Q: The target is a creatininase family protein from Streptomyces: MSGVQWNRLTAAELRALAARDAVVLLPIGATEQHGPHLPTGVDDFLATEVCRRAAVLAAEHIGVVVTPSVPTGLSEHHMAFGGTLTLSLPTLHALLRDICRSVIRVGFSRILIVNGHGGNMTALNALTTELTAELSTPIAFASYFGAGREVVRDTLETQDGLMHA

The starting binder is: MRSEKVREQIVFLFEKALEALRSLSPEDFDDPFIEDEDDPERRKAAREALRRYLAKARIFFRELVEELQ

The two are predicted to dock like this:
């Protein structure tokens, strides 16, 4: 099903989704060692597939589209084991800013970052608050590993009272 | 009204994400990651590790969705 993935849609199809206030899912994972049996890309693959399958299920009811993933995150603590690729925090900030700015320029106003890597958690909490202010657009994240539940609740409250204006 | 609709859409998407996560299996990883058909013991070990990885993700996400509900 190619109807939910950003890179399989035409520009006109994306503009139409934006006009319907579609939600943009932005998967972010990692390239990080996971022991002797798991490849380094499992976080990226799972974040992408969860978003894609969720969007397919939701598409009959709401407008939704999934961007290409951010396949490398913050994994400095795993560098000693080999196989890990990491970003610095300023690089992740700039990367997410540029992607979100591009999404907003098409006309979307609802961005949900879907995080598949625990090491991104603290950064995403701060960065989504900062990006929301920088881009004057609500940008939230959800995580399906560990401590993401508190952040999702804060995100929903922020969407309700965006900018506390 | 607008806040309630946005919240409902996000919760709906999380429910679909949990459904998606439950539908994934270690075999779904075969194309991108598990291509050594000459080593059945390595394939078995990788699938077992993926099974545990997926189970962990399902537990955390189910608890999240239930809490938002």
């Amino acid at each position: 099903m190619s109807g939910v993935q950003w890179n399989r849609l035409t520009a006109a199809e994306l503009r139409a989704l934006a006009a319907r206030d579609a939600v943009v899912l932005l998967p972010i994972g990692a390239t990080e060692q996971h022991g002797p049996h798991l490849p380094t890309g499992v976080d990226d693959f799972l974040a992408t597939e969860v978003c894609r399958r969720a969007a397919v299920l939701a598409a009959e009811h709401i407008g939704v589209v999934v961007t290409p993933s951010v396949p490398t995150g913050l994994s400095e603590h795993h560098m000693a084991f080999g196989g890990t690729l990491t970003l610095s925090l300023p690089t992740l900030h700039a990367l997410l800013r540029d992607i979100c700015r591009s999404v907003i320029r098409v006309g979307f106003s609802r961005i949900l970052i879907v995080n598949g890597h625990g090491g991104n958690m603290t950064a995403l909490n701060a960065l989504t608050t900062e990006l929301t202010a920088e881009l004057s657009t609500p940008i939230a994240f959800a995580s399906y590993f560990g401590a993401g539940r508190e952040v999702v609740r804060d995100t929903l409250e922020t969407q309700d009272g965006l900018m506390h204006a | 009204m607008r806040s309630e609709k946005v919240r409902e859409q996000i919760v709906f998407l999380f429910e679909k994400a949990l459904e998606a996560l439950r539908s994934l299996s270690p075999e779904d990883f075969d194309d991108p990651f598990i291509e050594d058909e000459d080593d059945p013991e390595r394939r078995k070990a990788a699938r077992e590790a993926l099974r545990r990885y997926l189970a962990k993700a399902r537990i955390f996400f189910r608890e999240l969705v239930e809490e938002l509900q």

A: All structures and binding effects discussed here are computed predictions, not measurements.

Q: The first trial puts tyrosine in place of the binder's Ser3, asparagine in place of Lys16 and leucine in place of Phe61. Ser3 has no steady contact, Lys16 touches target Ala54, Leu57 and Ala58, and Phe61 touches target Tyr144. Better, worse or a tie?

A: Predicted worse, so the starting design stays. Both contacting positions keep their partners and Tyr3 finds none, leaving the decline unexplained.

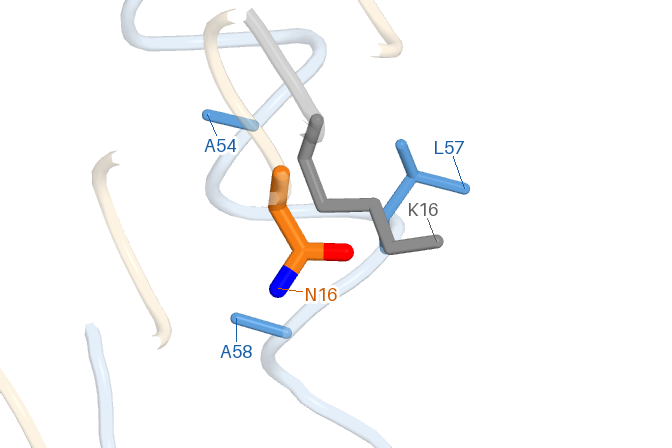
Asparagine (orange) in place of Lys16 (gray), with target Ala54, Leu57 and Ala58 (blue). The close-ups each come from a single predicted structure, whose polar contacts are dashed; the text follows the consensus of the predictions, so the two can differ.

Q: Binder Phe29 and Phe33 both touch target Val42 and Phe45. Does affinity improve with methionine in place of Phe29 and asparagine in place of Phe33?

A: No, predicted affinity is about equal, and neither is kept. Met29 meets target Phe45 and Leu46, while Asn33 loses contact. That loop ring seems dispensable here.

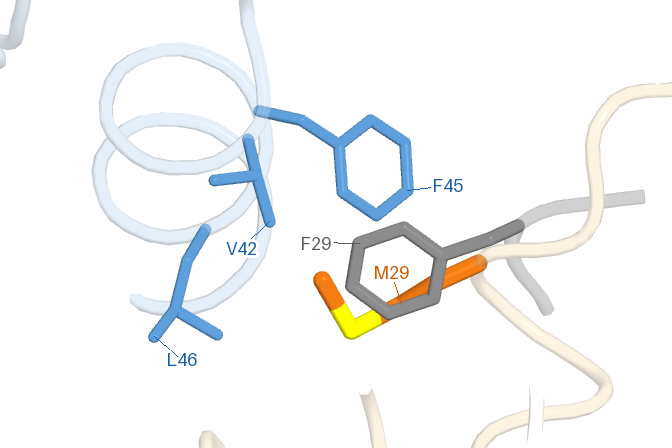
Methionine in place of Phe29, with target Val42, Phe45 and Leu46.

Q: Next come glutamine in place of Val6, which touches target Gln159, and leucine in place of Tyr53, which hydrogen-bonds to target Asp43 amid hydrophobic residues. Which way does binding move?

A: Neither way in the prediction, so both are dropped. Gln6 touches target Met163. Leu53 loses the hydrogen bonds but retains target Val42, Leu46 and Phe145, suggesting that packing matters more there.

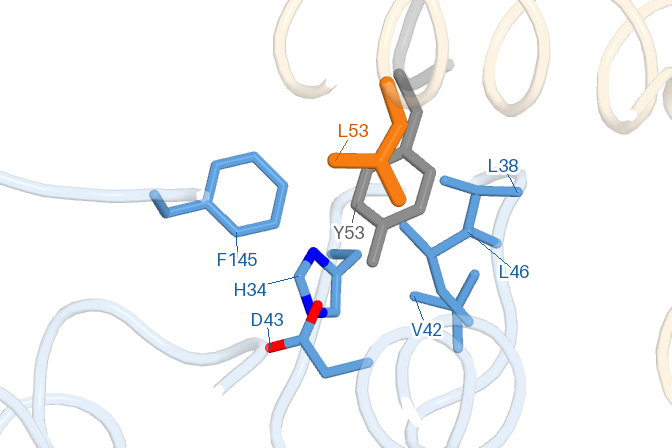
Leucine in place of Tyr53, with target Val42, Asp43, Leu46 and Phe145.

Q: Suppose the binder has histidine in place of Met1 and arginine in place of Glu63, two positions without steady target contact. An upgrade?

A: Yes, a predicted upgrade, and the best design so far. Neither new residue holds a contact. Binder Val6 now meets target Arg110, but that hardly explains the gain.

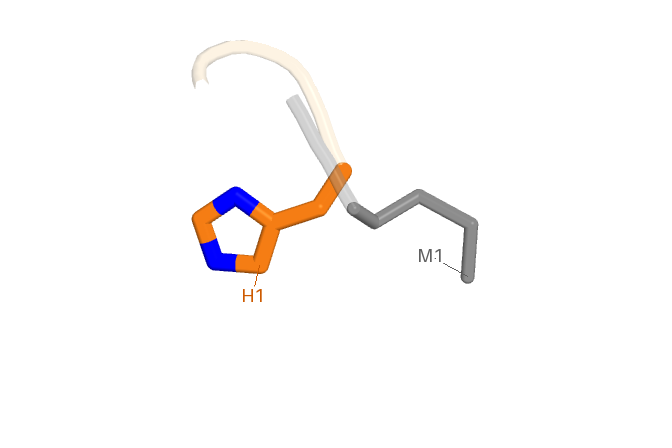
Histidine in place of Met1, with no target residue close enough to draw.

Q: How about leucine in place of Arg2, near target Arg110; tryptophan in place of Phe29, on target Val42 and Phe45; and serine in place of Leu64, on target Val152?

A: Worse, as modelled. Leu2 reaches target Pro138, Trp29 trades target Val42 for Leu46 and Glu49, and Ser64 only grazes the surface. Disturbed packing at 29 or 64 may be responsible.

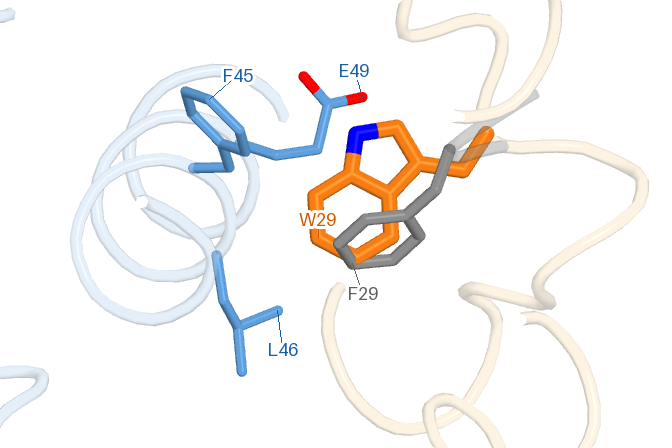
Tryptophan in place of Phe29, old binder overlaid on the new pose, with target Phe45, Leu46 and Glu49.

Q: Is affinity better with histidine in place of Tyr53, the partner of target Asp43, and proline in place of Leu64, beside target Val152?

A: No, predicted affinity is far poorer, and the binder shifts. His53 still bonds to target Asp43 but loses Leu46 and Phe145. Pro64 loses contact and probably disrupts the third helix.

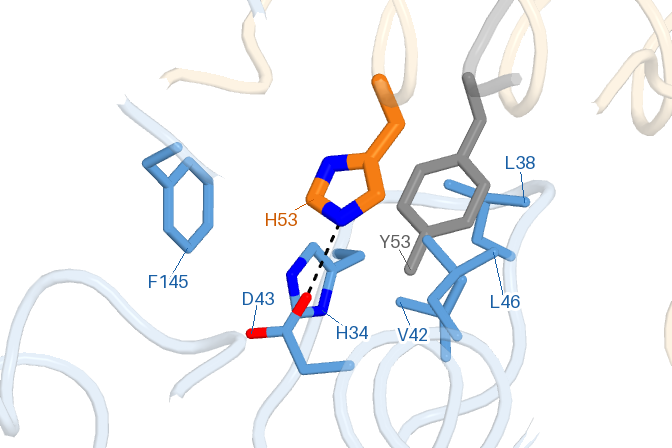
Histidine in place of Tyr53, with target Asp43, Leu46 and Phe145.

Q: Now take serine in place of Lys16, glycine in place of Ala17 and phenylalanine in place of Leu68. The first two lie by target Ala54, the third on target Val152. Where does binding go?

A: Downward, by prediction. Ser16 loses target Ala58 and Phe68 has no steady partner. Gly17 still only brushes the target and may weaken the first helix.

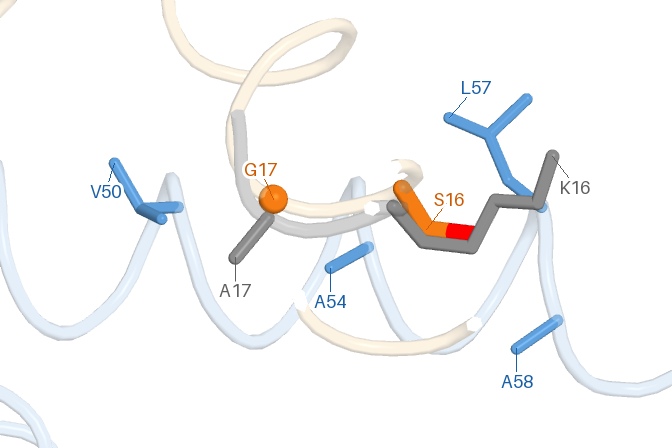
Serine in place of Lys16 and glycine in place of Ala17, with target Val50, Ala54, Leu57 and Ala58.

Q: Would it help to have arginine in place of contact-free Lys5, isoleucine in place of Phe12 and alanine in place of Lys16? The latter two share target Ala58.

A: The prediction is a wash, so none is kept. Arg5 forms a salt bridge with target Asp21 but nears positive Arg110. Ile12 adds target Ile62, and Ala16 loses target Ala58. These effects may cancel.

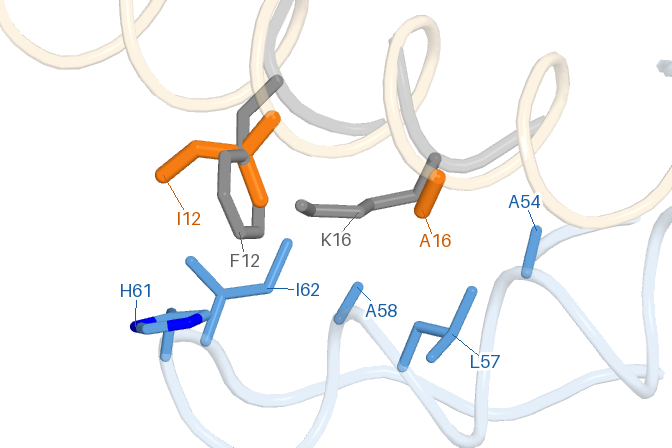
Isoleucine in place of Phe12 and alanine in place of Lys16, with target Ala58, His61 and Ile62.

Q: What is the verdict on isoleucine in place of Leu24, lysine in place of Tyr53 and glycine in place of Ala57? Leu24 touches target Glu49 and Arg53; the others touch target Phe145.

A: Predicted worse. Ile24 adds target Val50 and Lys53 pairs with target Asp43, but packing on target Phe145 largely disappears. A salt bridge may be poor compensation for that hydrophobic cover.

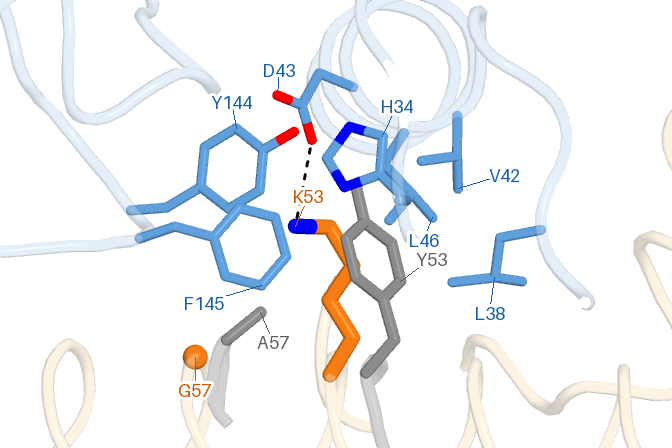
Lysine in place of Tyr53 and glycine in place of Ala57, with target Asp43, Tyr144 and Phe145.

Q: Does affinity rise with phenylalanine in place of Arg2, near target Arg110; leucine in place of Phe14, on target Leu112 and Ala142; and isoleucine in place of Leu24, on target Glu49 and Arg53?

A: Yes, predicted affinity improves, and all three carry forward. Phe2 meets target Pro138 and Ala165, Leu14 keeps the same partners, and Ile24 adds target Leu46 and Val50. Less charge repulsion and fuller packing could both contribute.

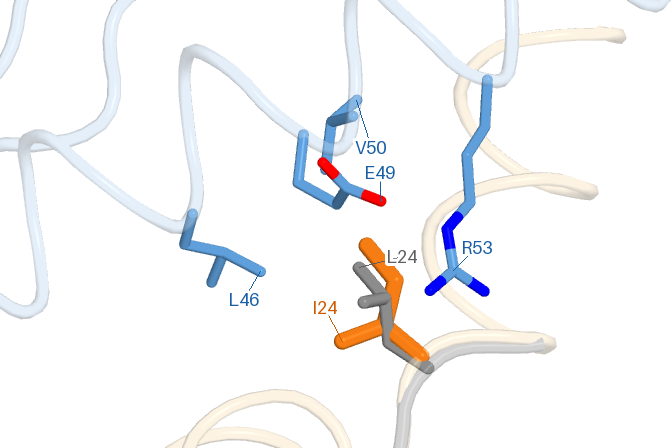
Isoleucine in place of Leu24, with target Leu46, Glu49, Val50 and Arg53.

Q: Which direction follows methionine in place of Arg7, which grazes target Leu162, and threonine in place of Phe29, on target Val42 and Phe45?

A: Predicted binding falls steeply. Met7 has no steady contact, Thr29 keeps only target Phe45, and binder Asp28 loses its salt bridge to target Arg53. Threonine may be too small and polar for this patch.

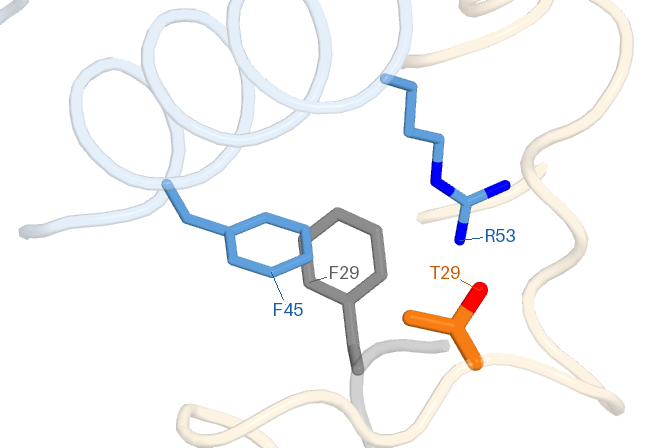
Threonine in place of Phe29, old binder overlaid on the new pose, with target Phe45 and Arg53.

Q: Binder Gln9 hydrogen-bonds to target Arg110, Ala20 faces target Val50, Arg53 and Ala54, and Ala57 faces target Tyr144 and Phe145. Are histidine in place of Gln9, phenylalanine in place of Ala20 and glutamine in place of Ala57 an upgrade?

A: No, a large predicted downgrade. The binder cannot be placed reliably, so its contacts are unknown. Perhaps the alanine sites lack room for larger side chains.

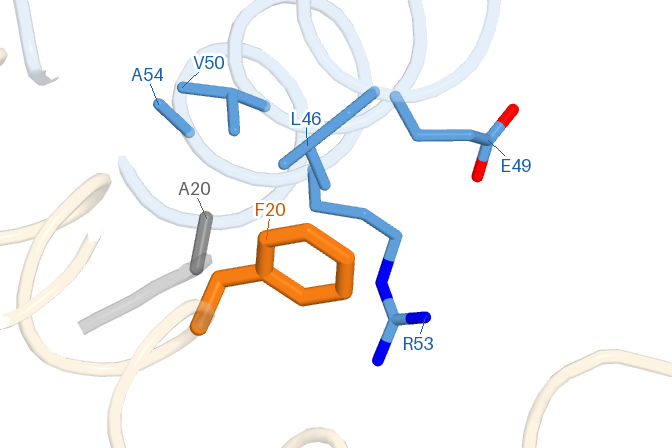
Phenylalanine in place of Ala20, with target Val50, Arg53 and Ala54.

Q: Consider leucine in place of Phe2, on target Pro138 and Ala165; phenylalanine in place of Ile10, on target Leu112; and glutamate in place of Lys56, just reaching target Phe145. Better, worse or tied?

A: Predicted better, making this the best design so far. Leu2 retains target Pro138, Glu56 rests on target Phe145, and Phe10 spans target Val23, Arg110, Ile111, Leu112 and Ala140. The ring plausibly covers these strands more fully, though its effect is not isolated.

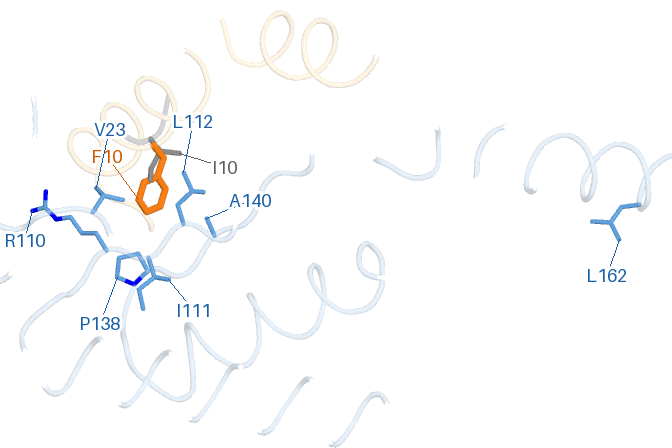
Phenylalanine in place of Ile10, with target Val23, Arg110, Ile111, Leu112 and Ala140.

Q: Does affinity benefit from tyrosine in place of Ala20, against target Val50, Arg53 and Ala54; leucine in place of Phe29, on target Val42, Phe45 and Leu46; and asparagine in place of Ala45, on target His37?

A: No, expected affinity is poorer. Tyr20 hydrogen-bonds to target Glu49 but loses Ala54, Leu29 keeps only target Phe45, and Asn45 keeps its partner. Crowding at 20 or thinner packing at 29 could explain it.

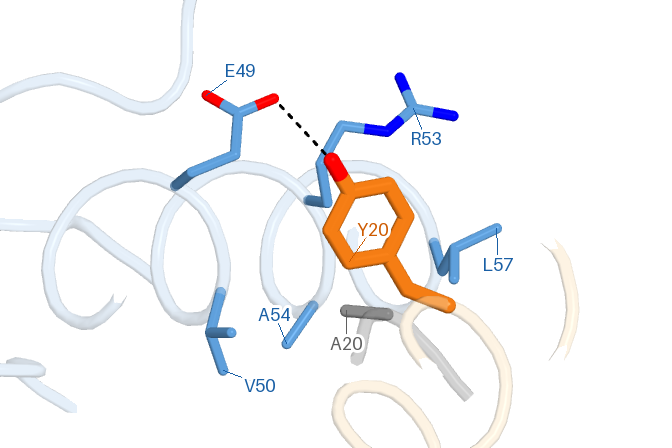
Tyrosine in place of Ala20, with target Glu49, Val50, Arg53 and Ala54.

Q: Where does binding head with isoleucine in place of Phe10, on the target strands, plus isoleucine in place of Phe29 and arginine in place of Tyr53, both on target Val42 and Leu46?

A: Sharply downward, as computed. Ile10 touches only target Leu112, and Ile29 only target Pro39. Arg53 pairs with target Asp43 but loses Leu38, Val42 and Leu46. The combined loss of packing is the likely cause.

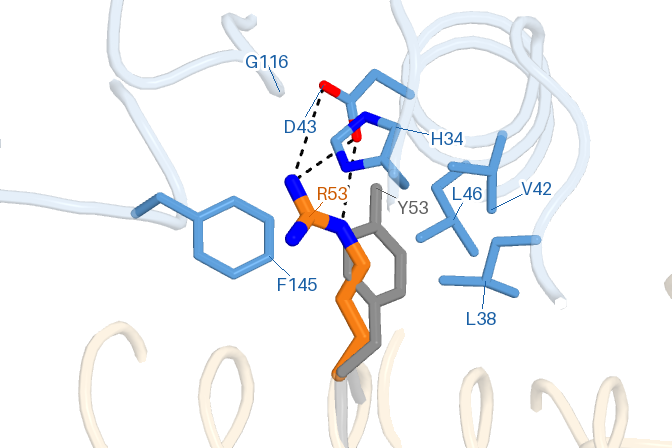
Arginine in place of Tyr53, with target Leu38, Val42, Asp43 and Leu46.

Q: Would phenylalanine in place of Leu2, on target Pro138, and glutamate in place of Pro32, on target Phe45, be an upgrade?

A: No, they are predicted to make little difference, and neither stays. Phe2 keeps target Pro138, while Glu32 loses contact. Either hydrophobic residue seems to serve at position 2.

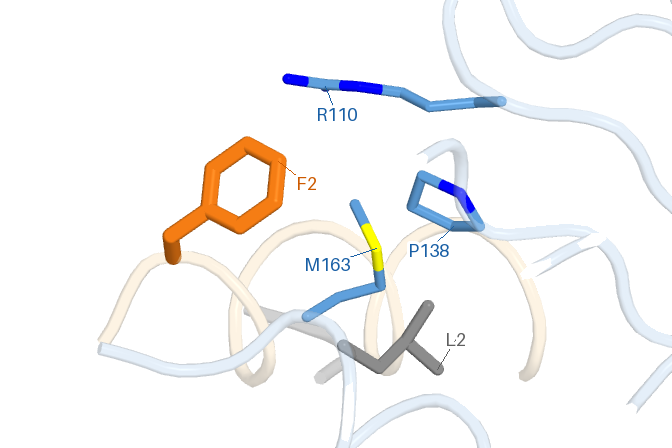
Phenylalanine in place of Leu2, old binder overlaid on the new pose, with target Arg110, Pro138 and Met163.

Q: Which design is best overall?

A: The one carrying His1, Leu2, Phe10, Leu14, Ile24, Glu56 and Arg63. It has a confidently modelled interface and is predicted to bind far better than the start: HLSEKVREQFVFLLEKALEALRSISPEDFDDPFIEDEDDPERRKAAREALRRYLAEARIFFRRLVEELQ

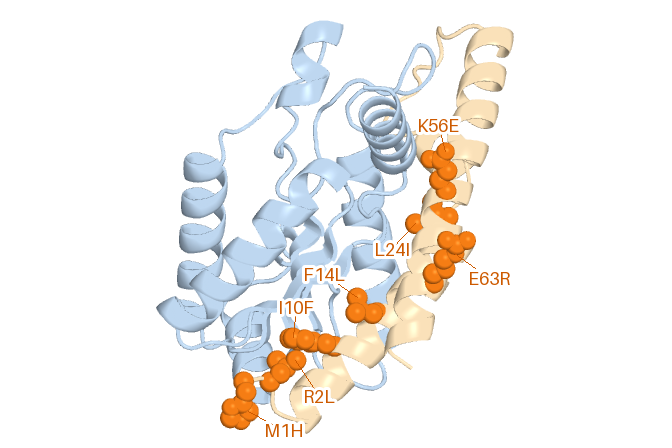
The final complex, with the target pale blue, the binder pale orange and side chains that differ from the start as orange spheres.

Q: What does this target want from a binder?

A: The predictions favor broad hydrophobic coverage, though grouped mutations leave individual roles uncertain. On the binder, that means leucine or phenylalanine at 2, Phe10 with Leu13 and Leu14 against the target strands, and Ile24 and Phe29 on the target helix around Leu46. Methionine appears tolerable at 29. Position 53 suits tyrosine or leucine, which both reach target Val42, Leu46 and Phe145. Polar links join binder Gln9 to target Arg110, and binder Ser23 and Asp28 to target Arg53.

They also favor keeping binder positions 20 and 57 as alanine, and avoiding proline or glycine within the helices. Above all, they disfavor designs that give up packing at 53 for a salt bridge to target Asp43.